# Shaping a minibinder against a bacterial pyrophosphokinase

A cysteine sits among leucine, alanine and valine side chains on a helix of bacterial 2-amino-4-hydroxy-6-hydroxymethyldihydropteridine pyrophosphokinase, an enzyme of folate synthesis. This helix and its neighbouring surface form the site for an 88-residue minibinder.

Target sequence: MPLAIVALGANLGDTKRTLRRAALTMRAMAGGRFAAASLWRSEPVDCPPGSPSFLNSAVAFRTRLGPEALLLELQCLEAVAGRTRGEANAPRTLDLDLIDYQHMVLRTDFLTLPHPRAATRAFVLAPLVELDPDLVLPGAAGSVSALLQSTDKSGLSRVGSLT

Starting binder: METREEEIERLAERLLEKYEKLTGITLEKLKESEEGFFAMALIRVLMDEDPVEAYKELHELVKKYPPEFVRHMALALKQVLKEEEEEQ

Modelled complex:
């Protein structure tokens, strides 16, 4: 069964509850070997003034779904959490990103694998290091642990457990 | 004011309209097909306050369909959700 890695983020409403509900849903759908990182708080960057901080995490699990089907289910989880959105650049209720799917390299109008910006974001890398510090995404310059060491981590802190 | 059931039907029809544009299959045929059943199930997941059981049903349905079908539904859903955000 393919291994999927999904990043989670939220900054609107009860963000811990939002992330935990999403993780529990993905755990219930997993084909096996579900693992979850900690909750990480990050300060907003390039956001409107007064934007709330983000909570971020990641999960890994085995799945029988293809990457398109998995992404559809992730879109459904996002939509349920943020059913009403009023403005561009508003804080997100839930953001789910498919980071990796069995080390596949894919570029379509619907899906890019691995996620194109995962390797440059401390709030993505820190949870990934917790899941597997030796993880090397396709085309990356090094492991997620090595990448995190070279990334600005200011404003990032572990604040609890996802599950 | 729109009821929850009216909202489900409206969103499912909009989803099938987008799917019609992507595939060329007429809305009339889609409403009486597996695509119509899938669209209703998908929207019920989106509208459920506690969707765990609805999500399990969708998860089993998604496994039965070709990747191209699932991709077209996902693209159609993305368009519907974008339009809902713009209509306030």
């Amino acid at each position: 069964m393919p291994l999927a890695i999904v990043a989670l983020g939220a900054n609107l409403g009860d963000t811990k509850r939002t992330l935990r509900r999403a993780a529990l849903t993905m755990r219930a759908m997993a084909g096996g070997r579900f693992a979850a990182a900690s909750l990480w708080r990050s300060e907003p960057v390039d956001c409107p003034p007064g934007s709330p901080s983000f909570l971020n995490s990641a999960v890994a699990f085995r799945t029988r779904l293809g990457p398109e089907a998995l992404l559809l289910e992730l879109q459904c989880l996002e939509a349920v959490a943020g059913r009403t959105r009023g403005e561009a650049n508003a804080p997100r209720t839930l953001d789910l990103d498919l980071i990796d799917y069995q080390h596949m390299v894919l570029r379509t109008d619907f899906l890019t694998l691995p996620h194109p910006r995962a390797a440059t974001r401390a709030f993505v890398l820190a949870p990934l290091v917790e899941l597997d510090p030796d993880l090397v995404l396709p085309g990356a310059a090094g492991s997620v642990s090595a990448l995190l060491q070279s990334t600005d981590k200011s404003g990032l802190s572990r604040v609890g457990s996802l599950t | 004011m729109e009821t929850r059931e009216e909202e489900i039907e409206r969103l499912a029809e909009r989803l099938l309209e987008k799917y019609e544009k992507l595939t060329g299959i007429t809305l009339e045929k889609l409403k009486e097909s597996e695509e119509g059943f899938f669209a209703m199930a998908l929207i019920r997941v989106l509208m459920d306050e506690d969707p765990v059981e609805a999500y399990k049903e969708l998860h089993e349905l998604v496994k039965k369909y070709p990747p191209e079908f699932v991709r077209h539904m996902a693209l159609a859903l993305k368009q519907v959700l974008k339009e809902e955000e713009e209509e306030q």

All structures and binding changes here are computed, with none measured in the laboratory. Each mutant is made from, and compared with, the best design so far, called the working design.

## Mutant 1: L81→S

Carrying L81→S, the binder is predicted to bind about as well as the starting design. L81, on binder helix 5, rests against target A79. The small, polar serine keeps no consistent contact, while binder V62 gains one with target L72. The leucine's contact appears dispensable, but without a gain the working design stays unchanged.

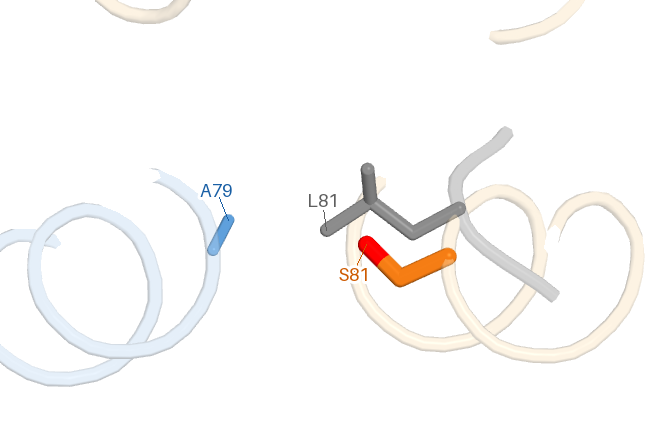
L81→S beside target A79, with the old side chain gray, the new one orange and target residues blue. Here and below, any dashes link polar atoms that lie close in one sampled model; the discussion ignores those that don't recur across predictions.

## Mutant 2: Y55→E

The predicted effect of Y55→E on binding is a reduction. From binder helix 4, the tyrosine lies across target T25, M29, E73, C76 and L77. With glutamate, the complex has no reliable modelled arrangement. A shorter, charged side chain probably cannot replace the ring on this mostly nonpolar patch, and it may repel E73.

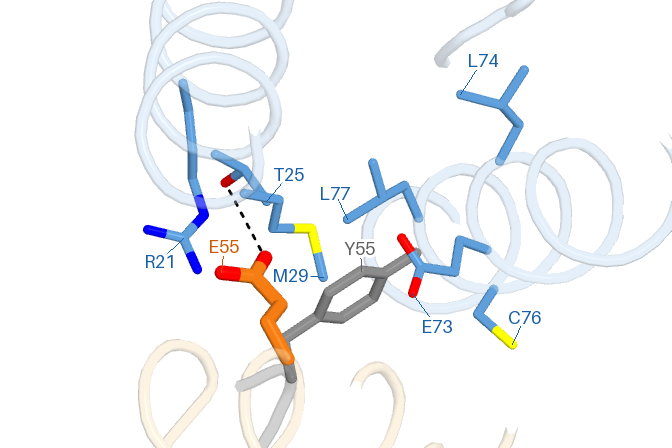
Y55→E with target T25, M29, E73, C76 and L77.

## Mutant 3: K63→Q

The variant K63→Q is computed to be stabilizing for binding. The lysine, on binder helix 4, only grazes target L65, whereas glutamine settles against it. Binder V70 also gains contact with target E68. An uncharged side chain may be easier to place beside a leucine. K63→Q joins the working design.

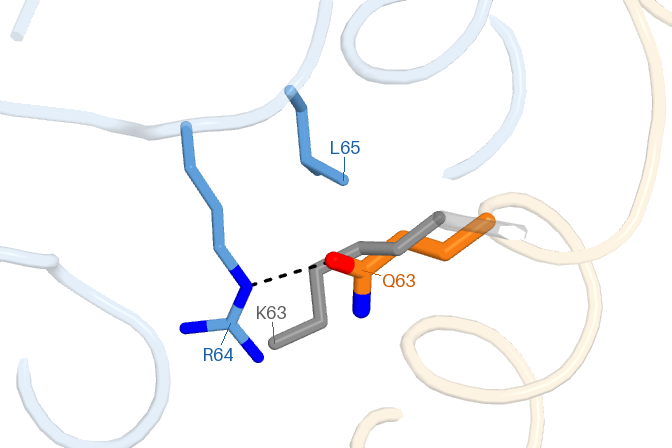
K63→Q with target R64 and L65.

## Mutant 4: L42→A

If we introduce L42→A, we expect much looser binding. In the working design this helix 3 leucine just brushes target C76, yet with alanine the binder cannot be placed with confidence. So faint a contact does not explain the loss; the leucine may also support the binder's own packing.

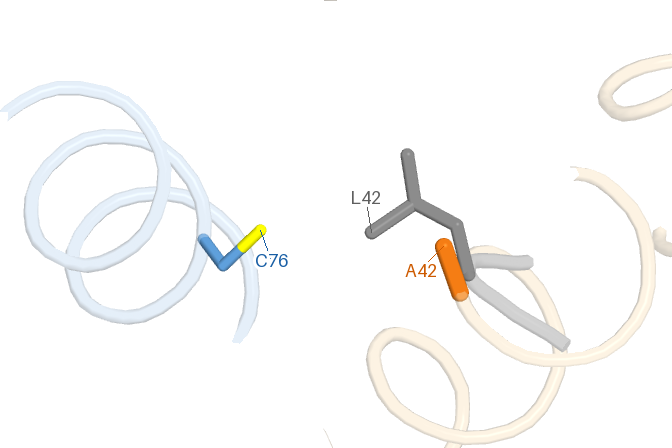
L42→A beside target C76.

## Mutant 5: L58→H

With L58→H, the binder is predicted to be far weaker than the working design. L58, on helix 4, sits against target E73 and C76, and the histidine mutant has no dependable docked structure. Burying the polar ring nitrogens without suitable hydrogen-bond partners is a plausible cost.

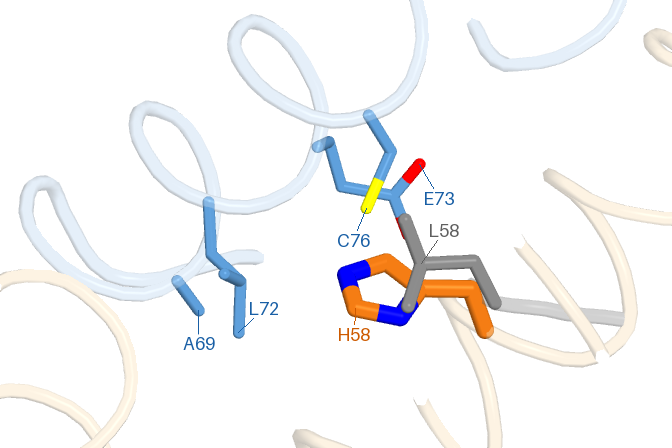
L58→H with target A69, L72, E73 and C76.

## Mutant 6: F38→Q

The computed effect of F38→Q is a large reduction in binding. The phenylalanine, on binder helix 3, covers target L72. With glutamine, how the chains meet becomes uncertain. A flexible amide is probably a poor substitute for a broad hydrophobic ring against leucine.

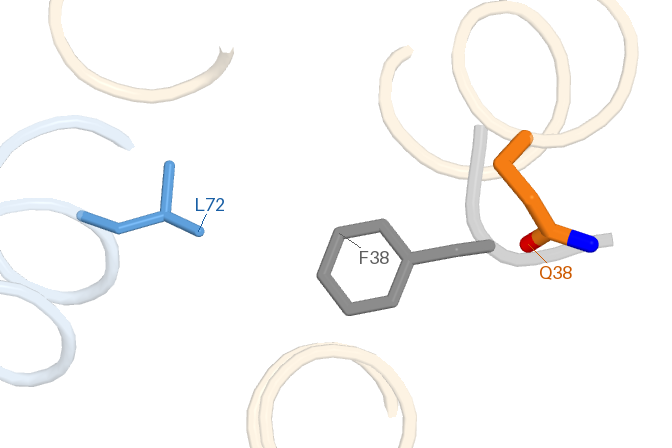
F38→Q beside target L72.

## Mutant 7: R71→Y

The R71→Y variant is predicted to be strongly destabilizing for binding. The arginine, on binder helix 5, leans on F110 in a target loop. Tyrosine keeps that contact and adds target E68, so lost packing is not the explanation. Removing a positive charge near the target's acidic E68 and D109 may be.

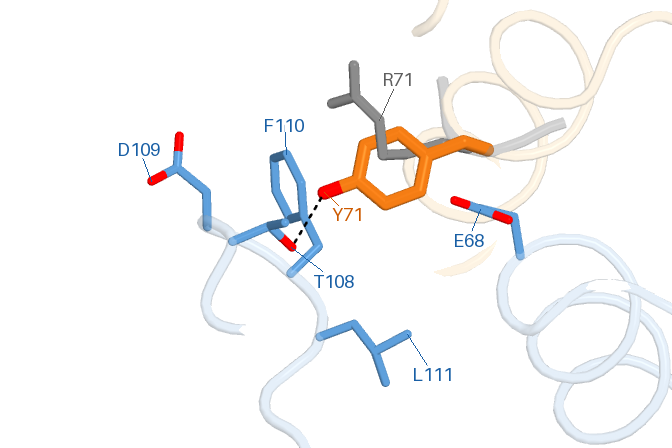
R71→Y with target E68, D109 and F110.

## Mutant 8: L58→F

If we introduce L58→F, the prediction is tighter binding. Binder L58 contacts target E73 and C76; phenylalanine keeps E73 and trades C76 for L72. Since histidine fares badly here, a ring alone is not enough, and the benefit probably comes from a larger, wholly nonpolar surface reaching L72. The working design becomes K63→Q + L58→F.

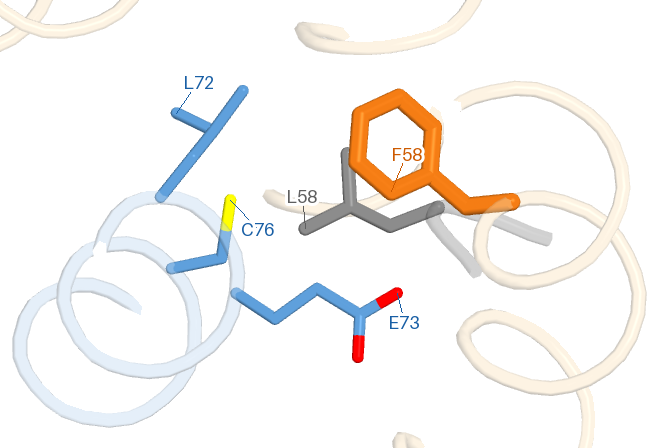
L58→F with target L72, E73 and C76.

## Mutant 9: L42→A

Carrying L42→A, now alongside F58, the binder is again expected to be much weaker. Here the leucine lies against target L72, and alanine holds no lasting contact. Binder L46 gains target A79, binder P51 gains target V80, and binder Y55 hydrogen-bonds to the target backbone at E73, but these additions do not compensate. The leucine's bulk seems to matter in both backgrounds.

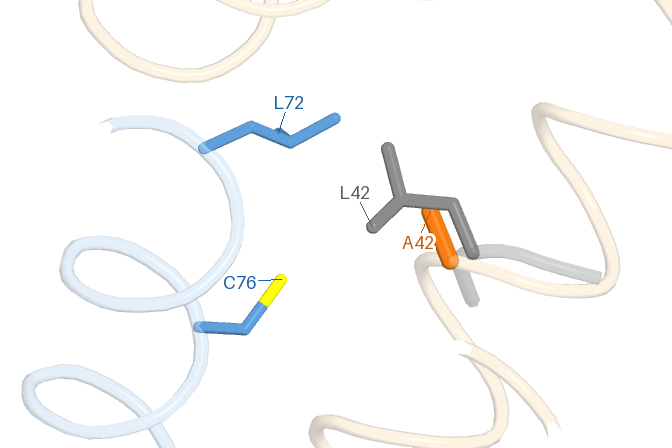
L42→A with target L72 and C76.

## Mutant 10: R71→Q

Judged against the working design, R71→Q reduces predicted binding. Binder R71 now forms a salt bridge with target D109 as well as touching F110. Glutamine keeps only F110. Elsewhere, binder E85 pairs with target R92 and binder Q88 meets target N89, without making up the loss. Both tyrosine and glutamine preserve the F110 contact, which suggests that arginine's charge is what they lack.

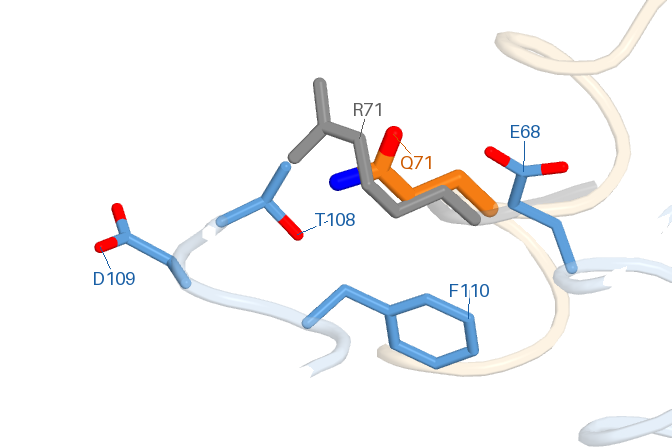
R71→Q with target E68, D109 and F110.

## Mutant 11: L81→M

As a variant, L81→M is modelled as destabilizing for binding. Binder L81 packs against target A79, which methionine scarcely reaches. Serine gives up that contact without penalty in an earlier background, so the contacts leave this result unexplained.

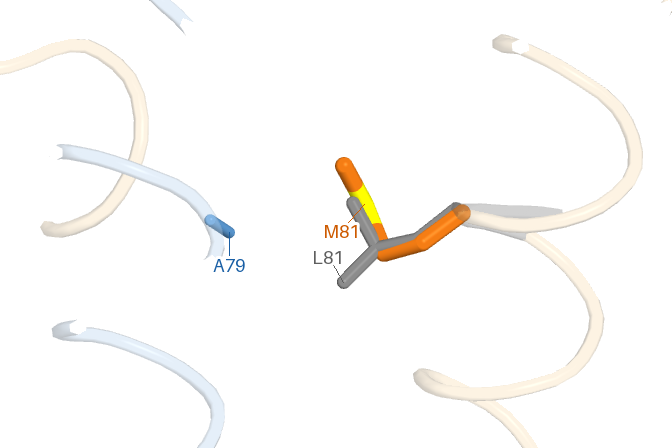
L81→M beside target A79.

## Mutant 12: V70→E

If we introduce V70→E, much looser binding is expected. The valine, on binder helix 5, nestles against target E68, A69 and L72. The glutamate mutant yields no trustworthy binding geometry, probably because it forces a charge against nonpolar side chains and next to the like-charged E68.

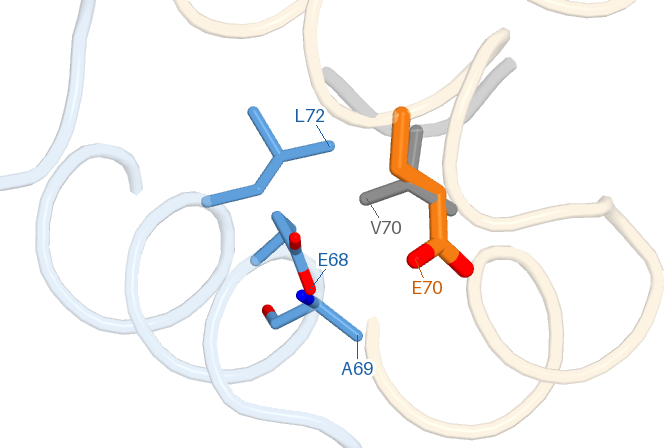
V70→E with target E68, A69 and L72.

## Mutant 13: A74→G

Carrying A74→G, the binder is predicted to be far stronger than the working design. The alanine, on helix 5, contacts target L72 and F110, and its backbone hydrogen-bonds to target Q75. Glycine only skims these residues. Diminished contacts do not explain the gain, and glycine usually destabilizes helices, but removing the methyl group may relieve crowding. The working design becomes K63→Q + L58→F + A74→G.

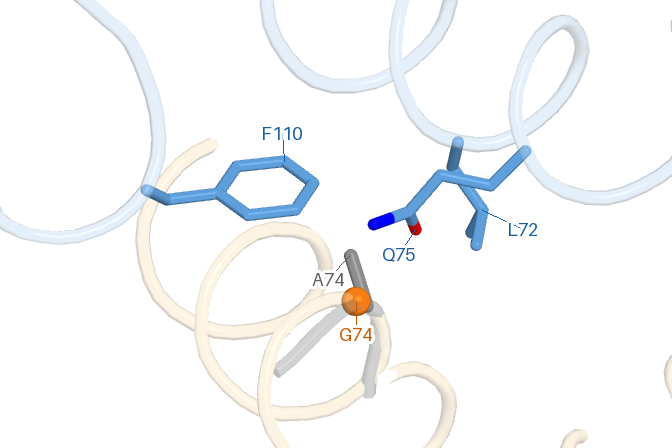
A74→G with target L72, Q75 and F110.

## Mutant 14: F38→K

The effect of F38→K on predicted binding is a large reduction. Lysine does not maintain the phenylalanine's contact with target L72. Binder L42 also leaves L72, and binder R71 loses target D109 and F110. Binder M47, F58 and V62 gain target R83, C76 and L65, respectively, which suggests that the binder shifts. As with glutamine, a polar replacement seems unable to anchor this position.

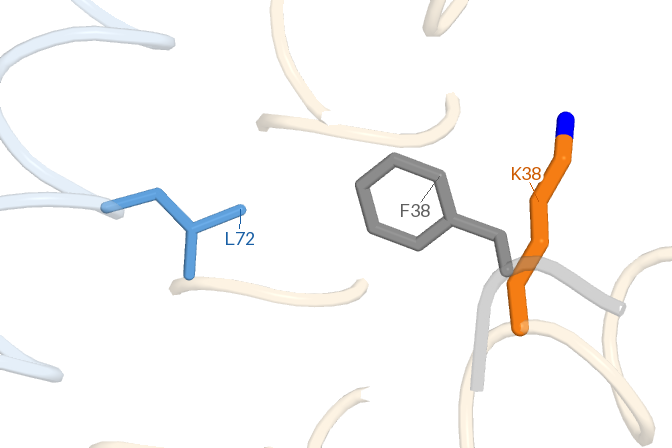
F38→K beside target L72.

## Mutant 15: H59→T

The H59→T variant is computed to be roughly neutral for binding. The histidine, on binder helix 4, packs against target M29, L65 and E73 and hydrogen-bonds to E73. Threonine retains only the L65 packing, but hydrogen-bonds to E73 and adds a backbone hydrogen bond to it. These bonds may offset the smaller surface. The working design keeps histidine.

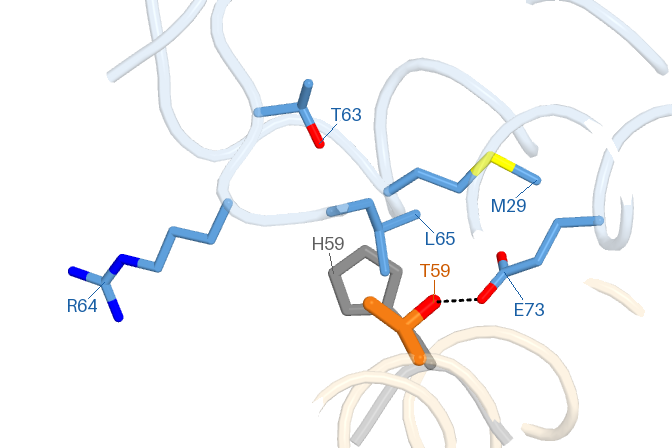
H59→T with target M29, L65 and E73.

## The final design

The best design is mutant 13, carrying K63→Q + L58→F + A74→G. Its interface is modelled with confidence, and its predicted binding is far better than that of the starting design.

Final binder: METREEEIERLAERLLEKYEKLTGITLEKLKESEEGFFAMALIRVLMDEDPVEAYKEFHELVQKYPPEFVRHMGLALKQVLKEEEEEQ

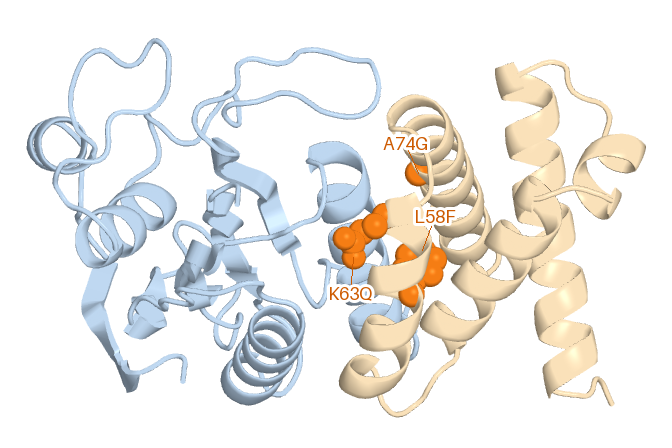
The final complex, with the target pale blue, the binder pale orange and the side chains that differ from the start as orange spheres.

## What this target wants

The predictions favor hydrophobic cover around target L72, supplied by binder F38, L42, F58 and V70. Beside this cluster, they prefer glycine to alanine at binder position 74. They also favor keeping binder Y55 across the target patch formed by T25, M29, C76 and L77.

Around that core, the favored binder residues are arginine at 71 for target D109 and F110, glutamine rather than lysine at 63 for target L65, and a hydrogen-bonding histidine or threonine at 59 for target E73. Binder position 81 accepts leucine or serine, but fares worse with methionine.

The changes to avoid in the binder, on these predictions, are polar or charged replacements at 38, 58 and 70, glutamate at 55, shortening L42 to alanine and removing the charge at 71.